Interviewer: What surface of the target does the binder cover?

Designer: A patch of strands and loops on a bacterial EfeO-type cupredoxin-like domain-containing protein, where hydrophobic side chains lie beside several glutamates. Two helices of an 89-residue minibinder rest against it. All structures and binding effects here are computed rather than measured, and may be mistaken.

Interviewer: The target sequence is: MKFLYAILLLTPLVGYATETEFTLVIKDHKFEPAELVVPAGEKVKLFVVNKDASPEEFESYTLNREKVVAGNSTIKIYIGPLKPGRYPFIGEFNQATAQGVIVAK

The starting binder, our first working design, is: SSDDDDLAVLRAFTETLAMLEARYERAQRELPRAIARGDVRGPESAAGKAIYSIQKVPKAIARMQEEQAEYIVEATERQARLAATGQDQ

In silico complex, binder last:
Amino acid sequence: MKFLYAILLLTPLVGYATETEFTLVIKDHKFEPAELVVPAGEKVKLFVVNKDASPEEFESYTLNREKVVAGNSTIKIYIGPLKPGRYPFIGEFNQATAQGVIVAK
Amino acid sequence: SSDDDDLAVLRAFTETLAMLEARYERAQRELPRAIARGDVRGPESAAGKAIYSIQKVPKAIARMQEEQAEYIVEATERQARLAATGQDQ
Repeated sequence: MKFLYAILLLTPLVGYATETEFTLVIKDHKFEPAELVVPAGEKVKLFVVNKDASPEEFESYTLNREKVVAGNSTIKIYIGPLKPGRYPFIGEFNQATAQGVIVAK
Repeated sequence: SSDDDDLAVLRAFTETLAMLEARYERAQRELPRAIARGDVRGPESAAGKAIYSIQKVPKAIARMQEEQAEYIVEATERQARLAATGQDQ
């Protein structure tokens, strides 16, 4: 019954994405949330969930991303590691309503 | 998704493509008018905005058509899978 306690602390932390996975929802041609805070210096997985029947394009010059998402569909976009700062984005097809910013802190 | 949900998405693809084509055509008409008015200074001018649309919209249409084609394949496979499940013996 010796040496049992040394082994219990070696569980791997591989295979889950906690504060590095984020979701943007498109509904009524708007992004929710309009401001998304992400960790600076980390690779981030961003799910863009389109709840409209119409397609949209997630577009950001500062993130160098242009990605179409079909109606009622989800896409994954990898971003970062980002320096601290503001990274605006739009929905190219509905620019008047579909706007937001990713804030890396 | 049901068949009705897929039909709504496919119709919305077609409508959005038509709206992008109209945006492109408007930019093509506006550019010479903006030049004639002298509204040509910088990217926020009428000419600058028209040039941006003329350059960007064809690429956006191509990306949309690719996404539409992928959607049709995925929807077709889903419907085939549902039919096979209902006919499985």

What does Ala8Met + Val9Ser do to the binder?

Designer: It is predicted to destabilize the complex greatly. In helix 1, Ala8 grazes the target's Ala53, and Val9 rests against its Gly71 and Asn72. The variant has no reliable placement, so added bulk and lost hydrophobic packing both remain possible causes.

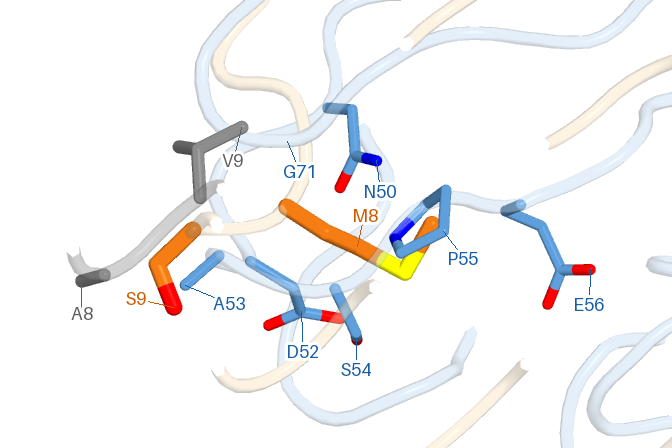
Ala8Met + Val9Ser overlaid on the earlier pose, with old side chains gray, new ones orange, and target residues, including Ala53 and Gly71, blue. Throughout, dashed lines are the polar contacts of just the one model drawn; the text goes by what most predictions agree on, which may be fewer bonds.

Interviewer: And Phe13Trp + Glu67Phe?

Designer: That pair is predicted to be strongly deleterious. Phe13 in helix 1 lies against the target's Pro55 and Ala70, and Glu67 in helix 2 against its Val68. The larger side chains may not fit, though no dependable pose emerges to show it.

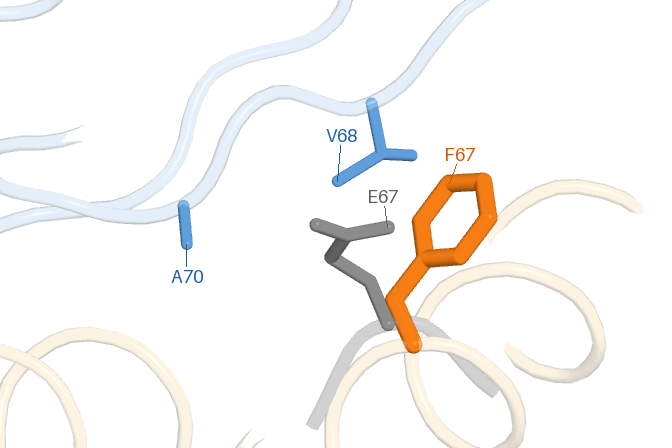
Glu67Phe overlaid near target Val68 and Ala70.

Interviewer: What about Glu67Asp alone?

Designer: A large destabilization is predicted. Glutamate contacts the target's Val68, whereas with aspartate the binder's position becomes uncertain. The charge is unchanged, but aspartate holds it nearer the backbone and favors helices less, which may be the trouble.

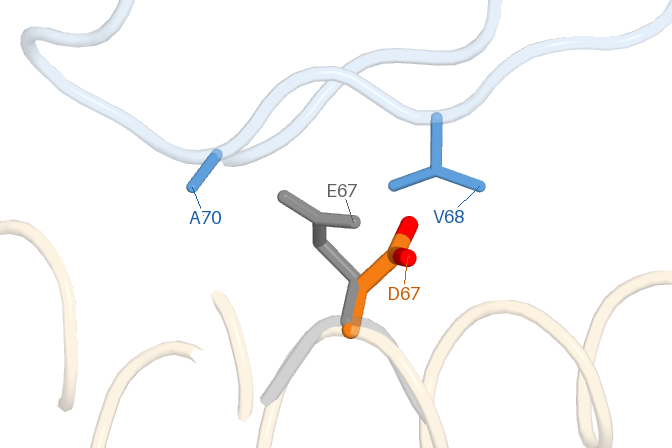
Glu67Asp overlaid near target Val68 and Ala70.

Interviewer: How does Arg23Met + Arg63Val fare?

Designer: It is predicted to be highly deleterious. Arg23 in helix 1 hydrogen-bonds to the backbone of target Glu92, while Arg63 in helix 2 forms salt bridges with target Glu57 and Glu66. Neither new side chain can make such bonds, plausibly explaining why no clear pose remains.

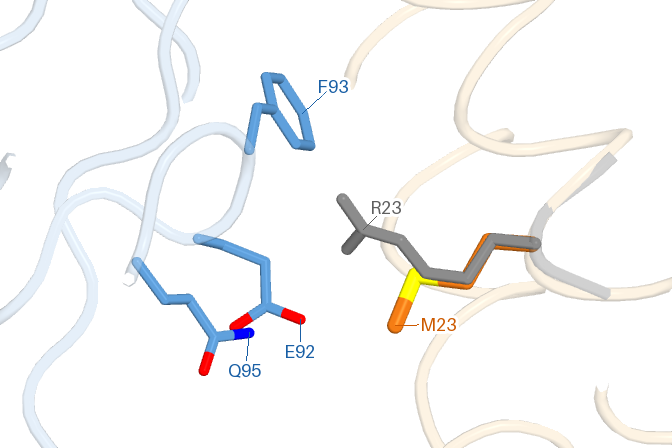
Arg23Met overlaid near target Glu92, Phe93 and Gln95.

Interviewer: What happens with Asp5Arg + Arg63Met?

Designer: The complex is predicted to be much less stable. Arg5 in helix 1 leans on target Asn72, which aspartate only brushes. Met63 lies against target Glu66 and Val68, but the arginine's salt bridges disappear. Their loss probably outweighs the new packing, although this round doesn't separate the substitutions.

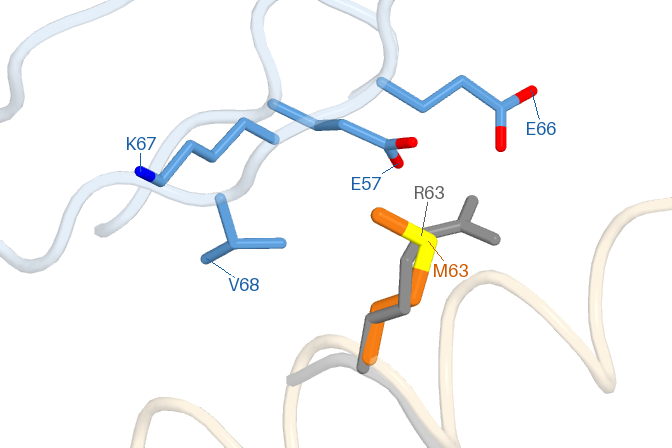
Arg63Met beside target Glu57, Glu66 and Val68.

Interviewer: And Ala8Ile + Glu67Asp?

Designer: Together they are predicted to be severely deleterious. The original residues touch target Ala53, lightly, and Val68; the variant cannot be placed with confidence. Glu67Asp is costly by itself, so this says little about isoleucine.

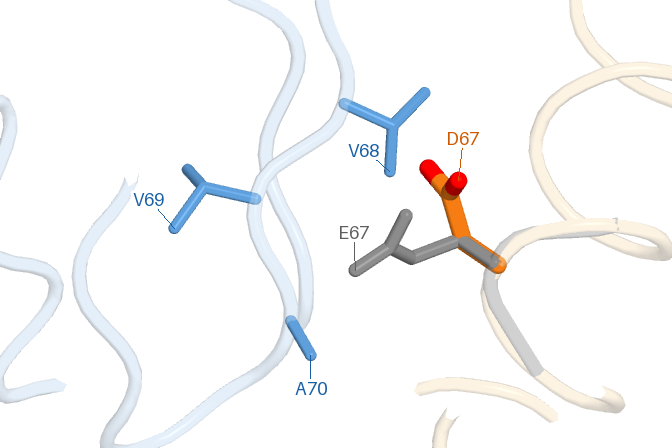
Glu67Asp overlaid near target Val68, Val69 and Ala70.

Interviewer: What does Ala8Phe do?

Designer: It is predicted to destabilize the complex sharply. Alanine only just meets target Ala53, and phenylalanine leaves the binding mode unresolved. I infer that a light contact here doesn't mean there is room for a ring.

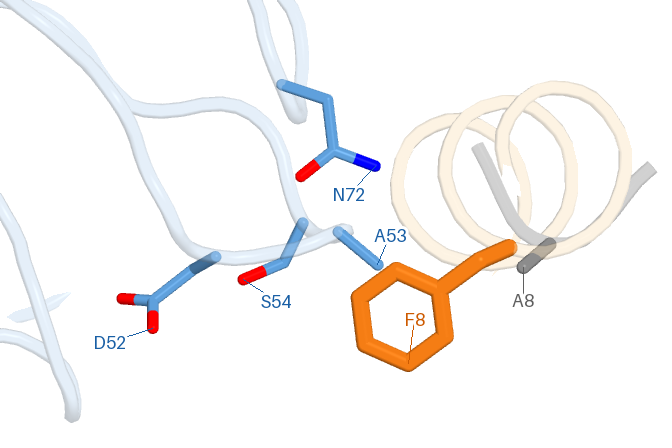
Ala8Phe overlaid near target Asp52, Ala53 and Asn72.

Interviewer: How about Lys56Tyr + Met64Phe?

Designer: The predicted effect is strongly deleterious. In helix 2, Lys56 forms a salt bridge with target Glu66, and Met64 nestles against target Pro55 and Phe93. Tyrosine removes a charge and phenylalanine replaces a flexible chain with a rigid ring. Either could explain the lack of a trustworthy pose.

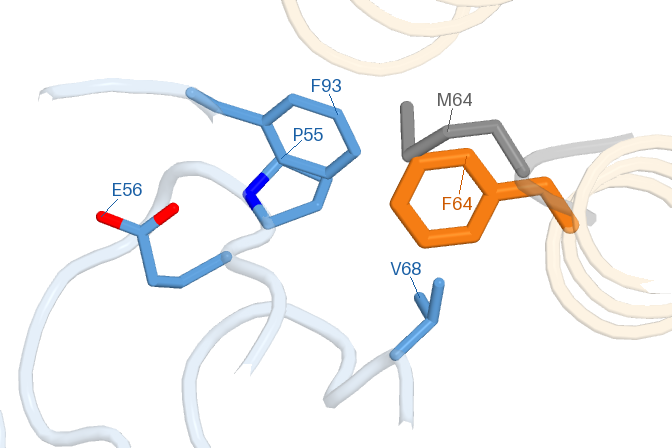
Met64Phe with target Pro55, Val68 and Phe93.

Interviewer: And Leu20Tyr + Glu67Asp?

Designer: This is predicted to destabilize the complex greatly, so the working design is still the starting sequence. Leu20 in helix 1 makes hydrophobic contact with target Phe93, while the variant's contacts are uncertain. With Glu67Asp present, the tyrosine cannot be judged separately.

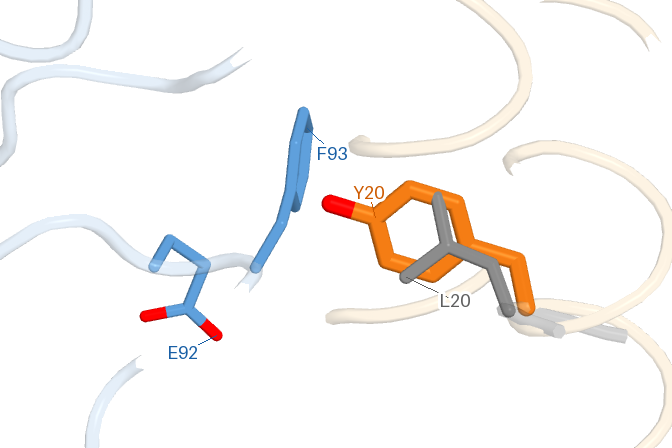
Leu20Tyr overlaid near target Glu92 and Phe93.

Interviewer: What comes of Met64Leu?

Designer: It is predicted to stabilize the complex, and it enters the working design. Leucine meets the same target residues as methionine, Pro55 and Phe93, so the contacts alone don't explain the gain. Having fewer rotatable bonds, it may give up less freedom when settling against those rings.

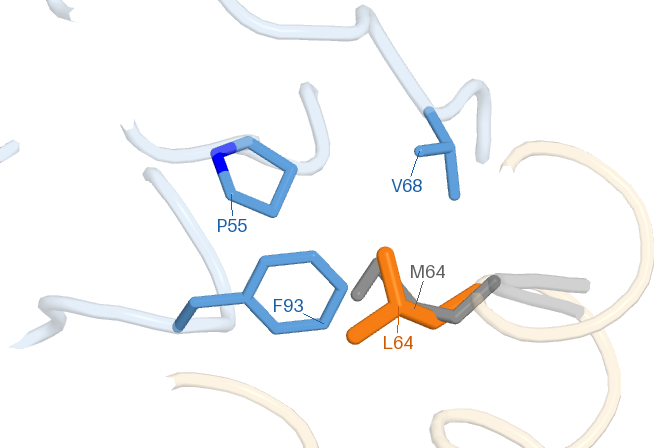
Met64Leu beside target Pro55, Val68 and Phe93.

Interviewer: On that background, what does Val9Ile + Arg23Trp do?

Designer: It is predicted to be very deleterious. Ile9 keeps valine's contacts with target Gly71 and Asn72. In the working design, Arg23 hydrogen-bonds to the backbone of target Glu92 and Phe93 and pairs with Glu92's charge, whereas tryptophan merely skims target Glu92 and Gln95. Those lost bonds are a plausible cause, though isoleucine may contribute.

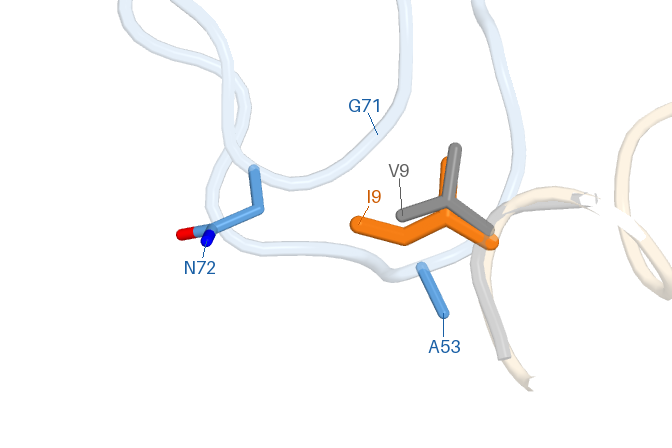
Val9Ile beside target Ala53, Gly71 and Asn72.

Interviewer: And Arg63Pro?

Designer: Proline is predicted to destabilize the complex severely. It cannot replace the arginine's packing and salt bridges with target Glu57 and Glu66, and no convincing pose remains. Lacking a backbone amide hydrogen, it may also distort helix 2.

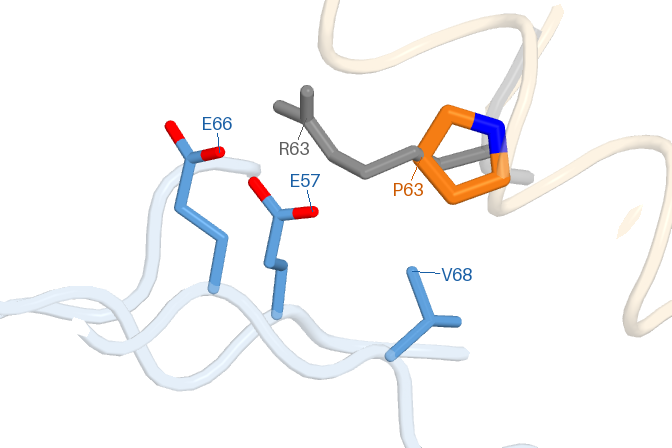
Arg63Pro overlaid near target Glu57, Glu66 and Val68.

Interviewer: What about Ala12Ile?

Designer: That is predicted to be highly deleterious. Ala12 in helix 1 sits against target Ser54, and with isoleucine the binder has no settled position. A branched side chain probably crowds the spot where helix and loop meet.

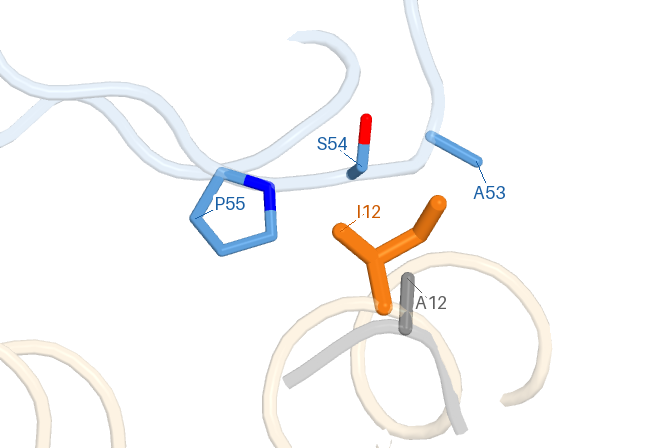
Ala12Ile overlaid near target Ala53, Ser54 and Pro55.

Interviewer: How does Asp3Leu + Asp5Arg fare?

Designer: The pair is predicted to be beneficial and joins Leu64 in the working design. Position 3 has no persistent target contact before or after, and position 5 goes from none to a glancing touch on target Asn72. That explains little. Removing negative charge may ease the approach to an acidic surface, but neither substitution can be credited alone.

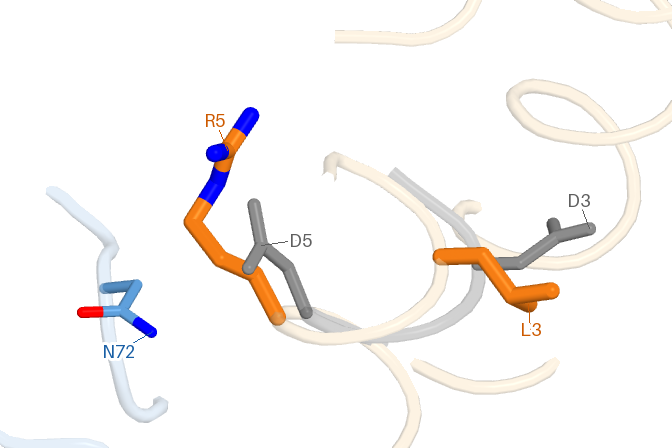
Asp3Leu + Asp5Arg with target Asn72.

Interviewer: What does Arg23Phe do from there?

Designer: It is predicted to destabilize the complex greatly. Phenylalanine's ring cannot donate the arginine's hydrogen bond to the backbone of target Glu92, which may be why the binder's placement becomes unreliable.

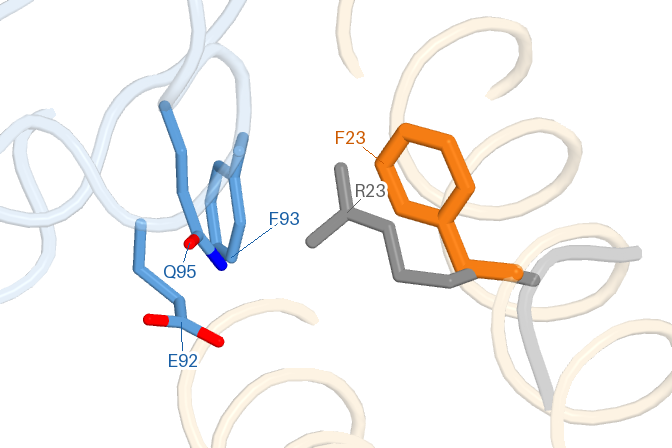
Arg23Phe overlaid near target Glu92, Phe93 and Gln95.

Interviewer: And Arg23Glu?

Designer: Glutamate is also predicted to be strongly deleterious. It cannot donate that bond either, and its charge might repel target Glu92, though there is no firm pose to confirm this.

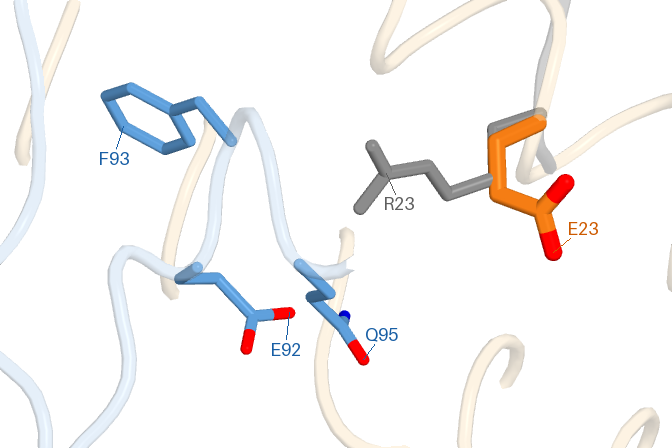
Arg23Glu overlaid near target Glu92, Phe93 and Gln95.

Interviewer: What happens with Leu64Ile?

Designer: A large destabilization is predicted, so leucine stays. Both isomers contact target Pro55 and Phe93, leaving the difference unexplained by their partners. Isoleucine branches closer to the backbone, which may suit both the helix and this surface less well.

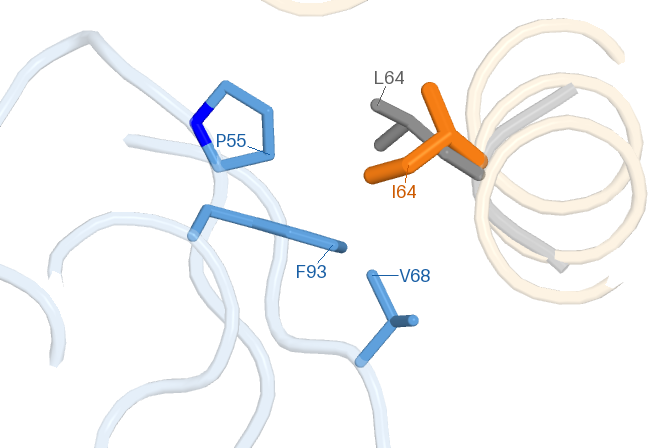
Leu64Ile beside target Pro55, Val68 and Phe93.

Interviewer: How about Ala12Gly + Thr16Gln?

Designer: It is predicted to be deleterious, though less so than the previous round. Glycine trades alanine's packing against target Ser54 for faint contacts with target Ala53, Ser54 and Pro55. Gln16, like threonine, meets target Pro55 and Phe93. Farther along helix 1, Met19 loses target Phe93 and Arg23 loses its bond to target Glu92, suggesting that the helix shifts.

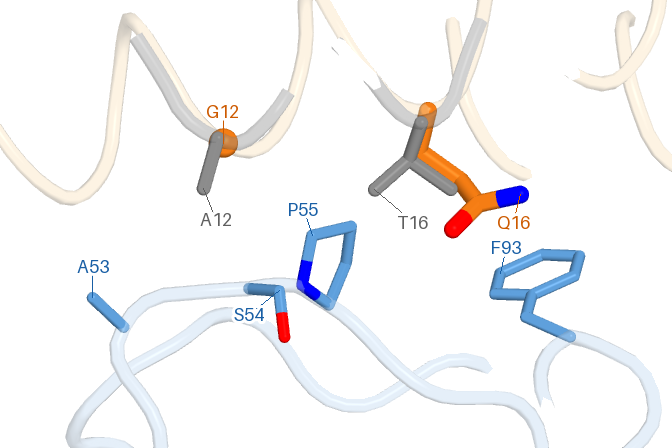
Ala12Gly + Thr16Gln beside target Ala53, Ser54, Pro55 and Phe93.

Interviewer: And Glu67Ala?

Designer: It is predicted to be neutral, and the working design keeps glutamate. Alanine still rests against target Val68, so neither charge nor length appears necessary. Both residues favor helices, which fits the idea that aspartate's cost comes from its behavior near the backbone.

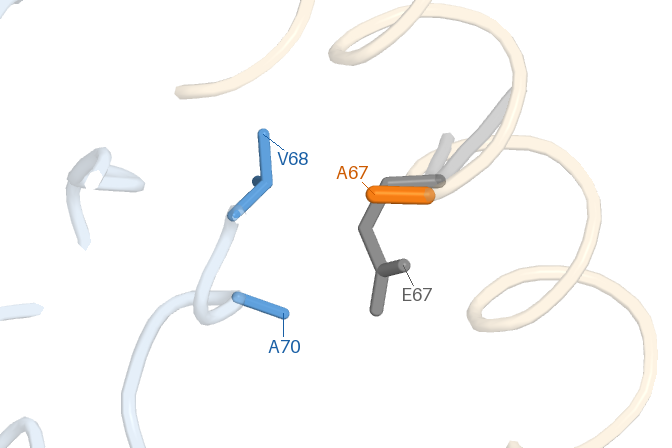
Glu67Ala beside target Val68 and Ala70.

Interviewer: Which variant ranks highest overall?

Designer: The one carrying Asp3Leu + Asp5Arg + Met64Leu. It is predicted to form a far more stable complex than the starting binder, with a confidently modelled interface.

Its sequence is: SSLDRDLAVLRAFTETLAMLEARYERAQRELPRAIARGDVRGPESAAGKAIYSIQKVPKAIARLQEEQAEYIVEATERQARLAATGQDQ

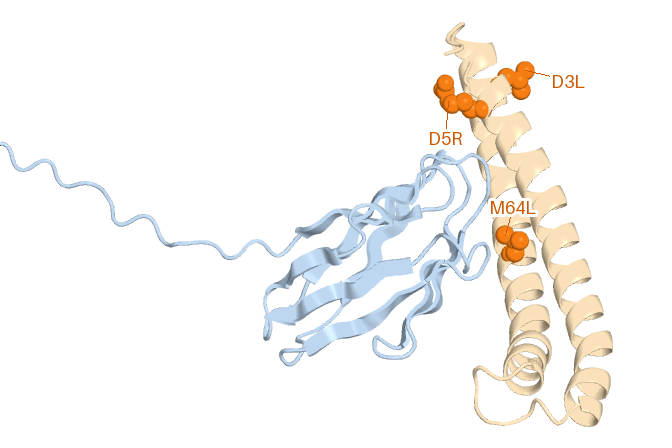
The whole final complex, with the target pale blue, the binder pale orange, and the side chains of Asp3Leu + Asp5Arg + Met64Leu as orange spheres.

Interviewer: So what does this target want from a binder?

Designer: The predictions favor close, mostly hydrophobic cover for the target's Pro55 and Phe93, supplied by the binder's Phe13, Thr16, Met19, Leu20 and Leu64. Shape matters at position 64, where leucine outranks both methionine and isoleucine. Nearby, binder Val9 meets target Ala53, Gly71 and Asn72, binder Tyr71 meets target Ala70, and small alanines suit binder positions 8 and 12.

Around that core, they favor positively charged hydrogen-bond donors: Arg23 for the backbone of target Glu92, Arg63 for target Glu57 and Glu66, and Lys56 for target Glu59 and Glu66, although Lys56 is never changed alone. Near the binder's amino terminus, Leu3 with Arg5 is preferred to two aspartates, while position 67 accepts glutamate or alanine.

They argue against bulky side chains at binder positions 8 and 12, aspartate at 67, and giving up the arginine at either 23 or 63.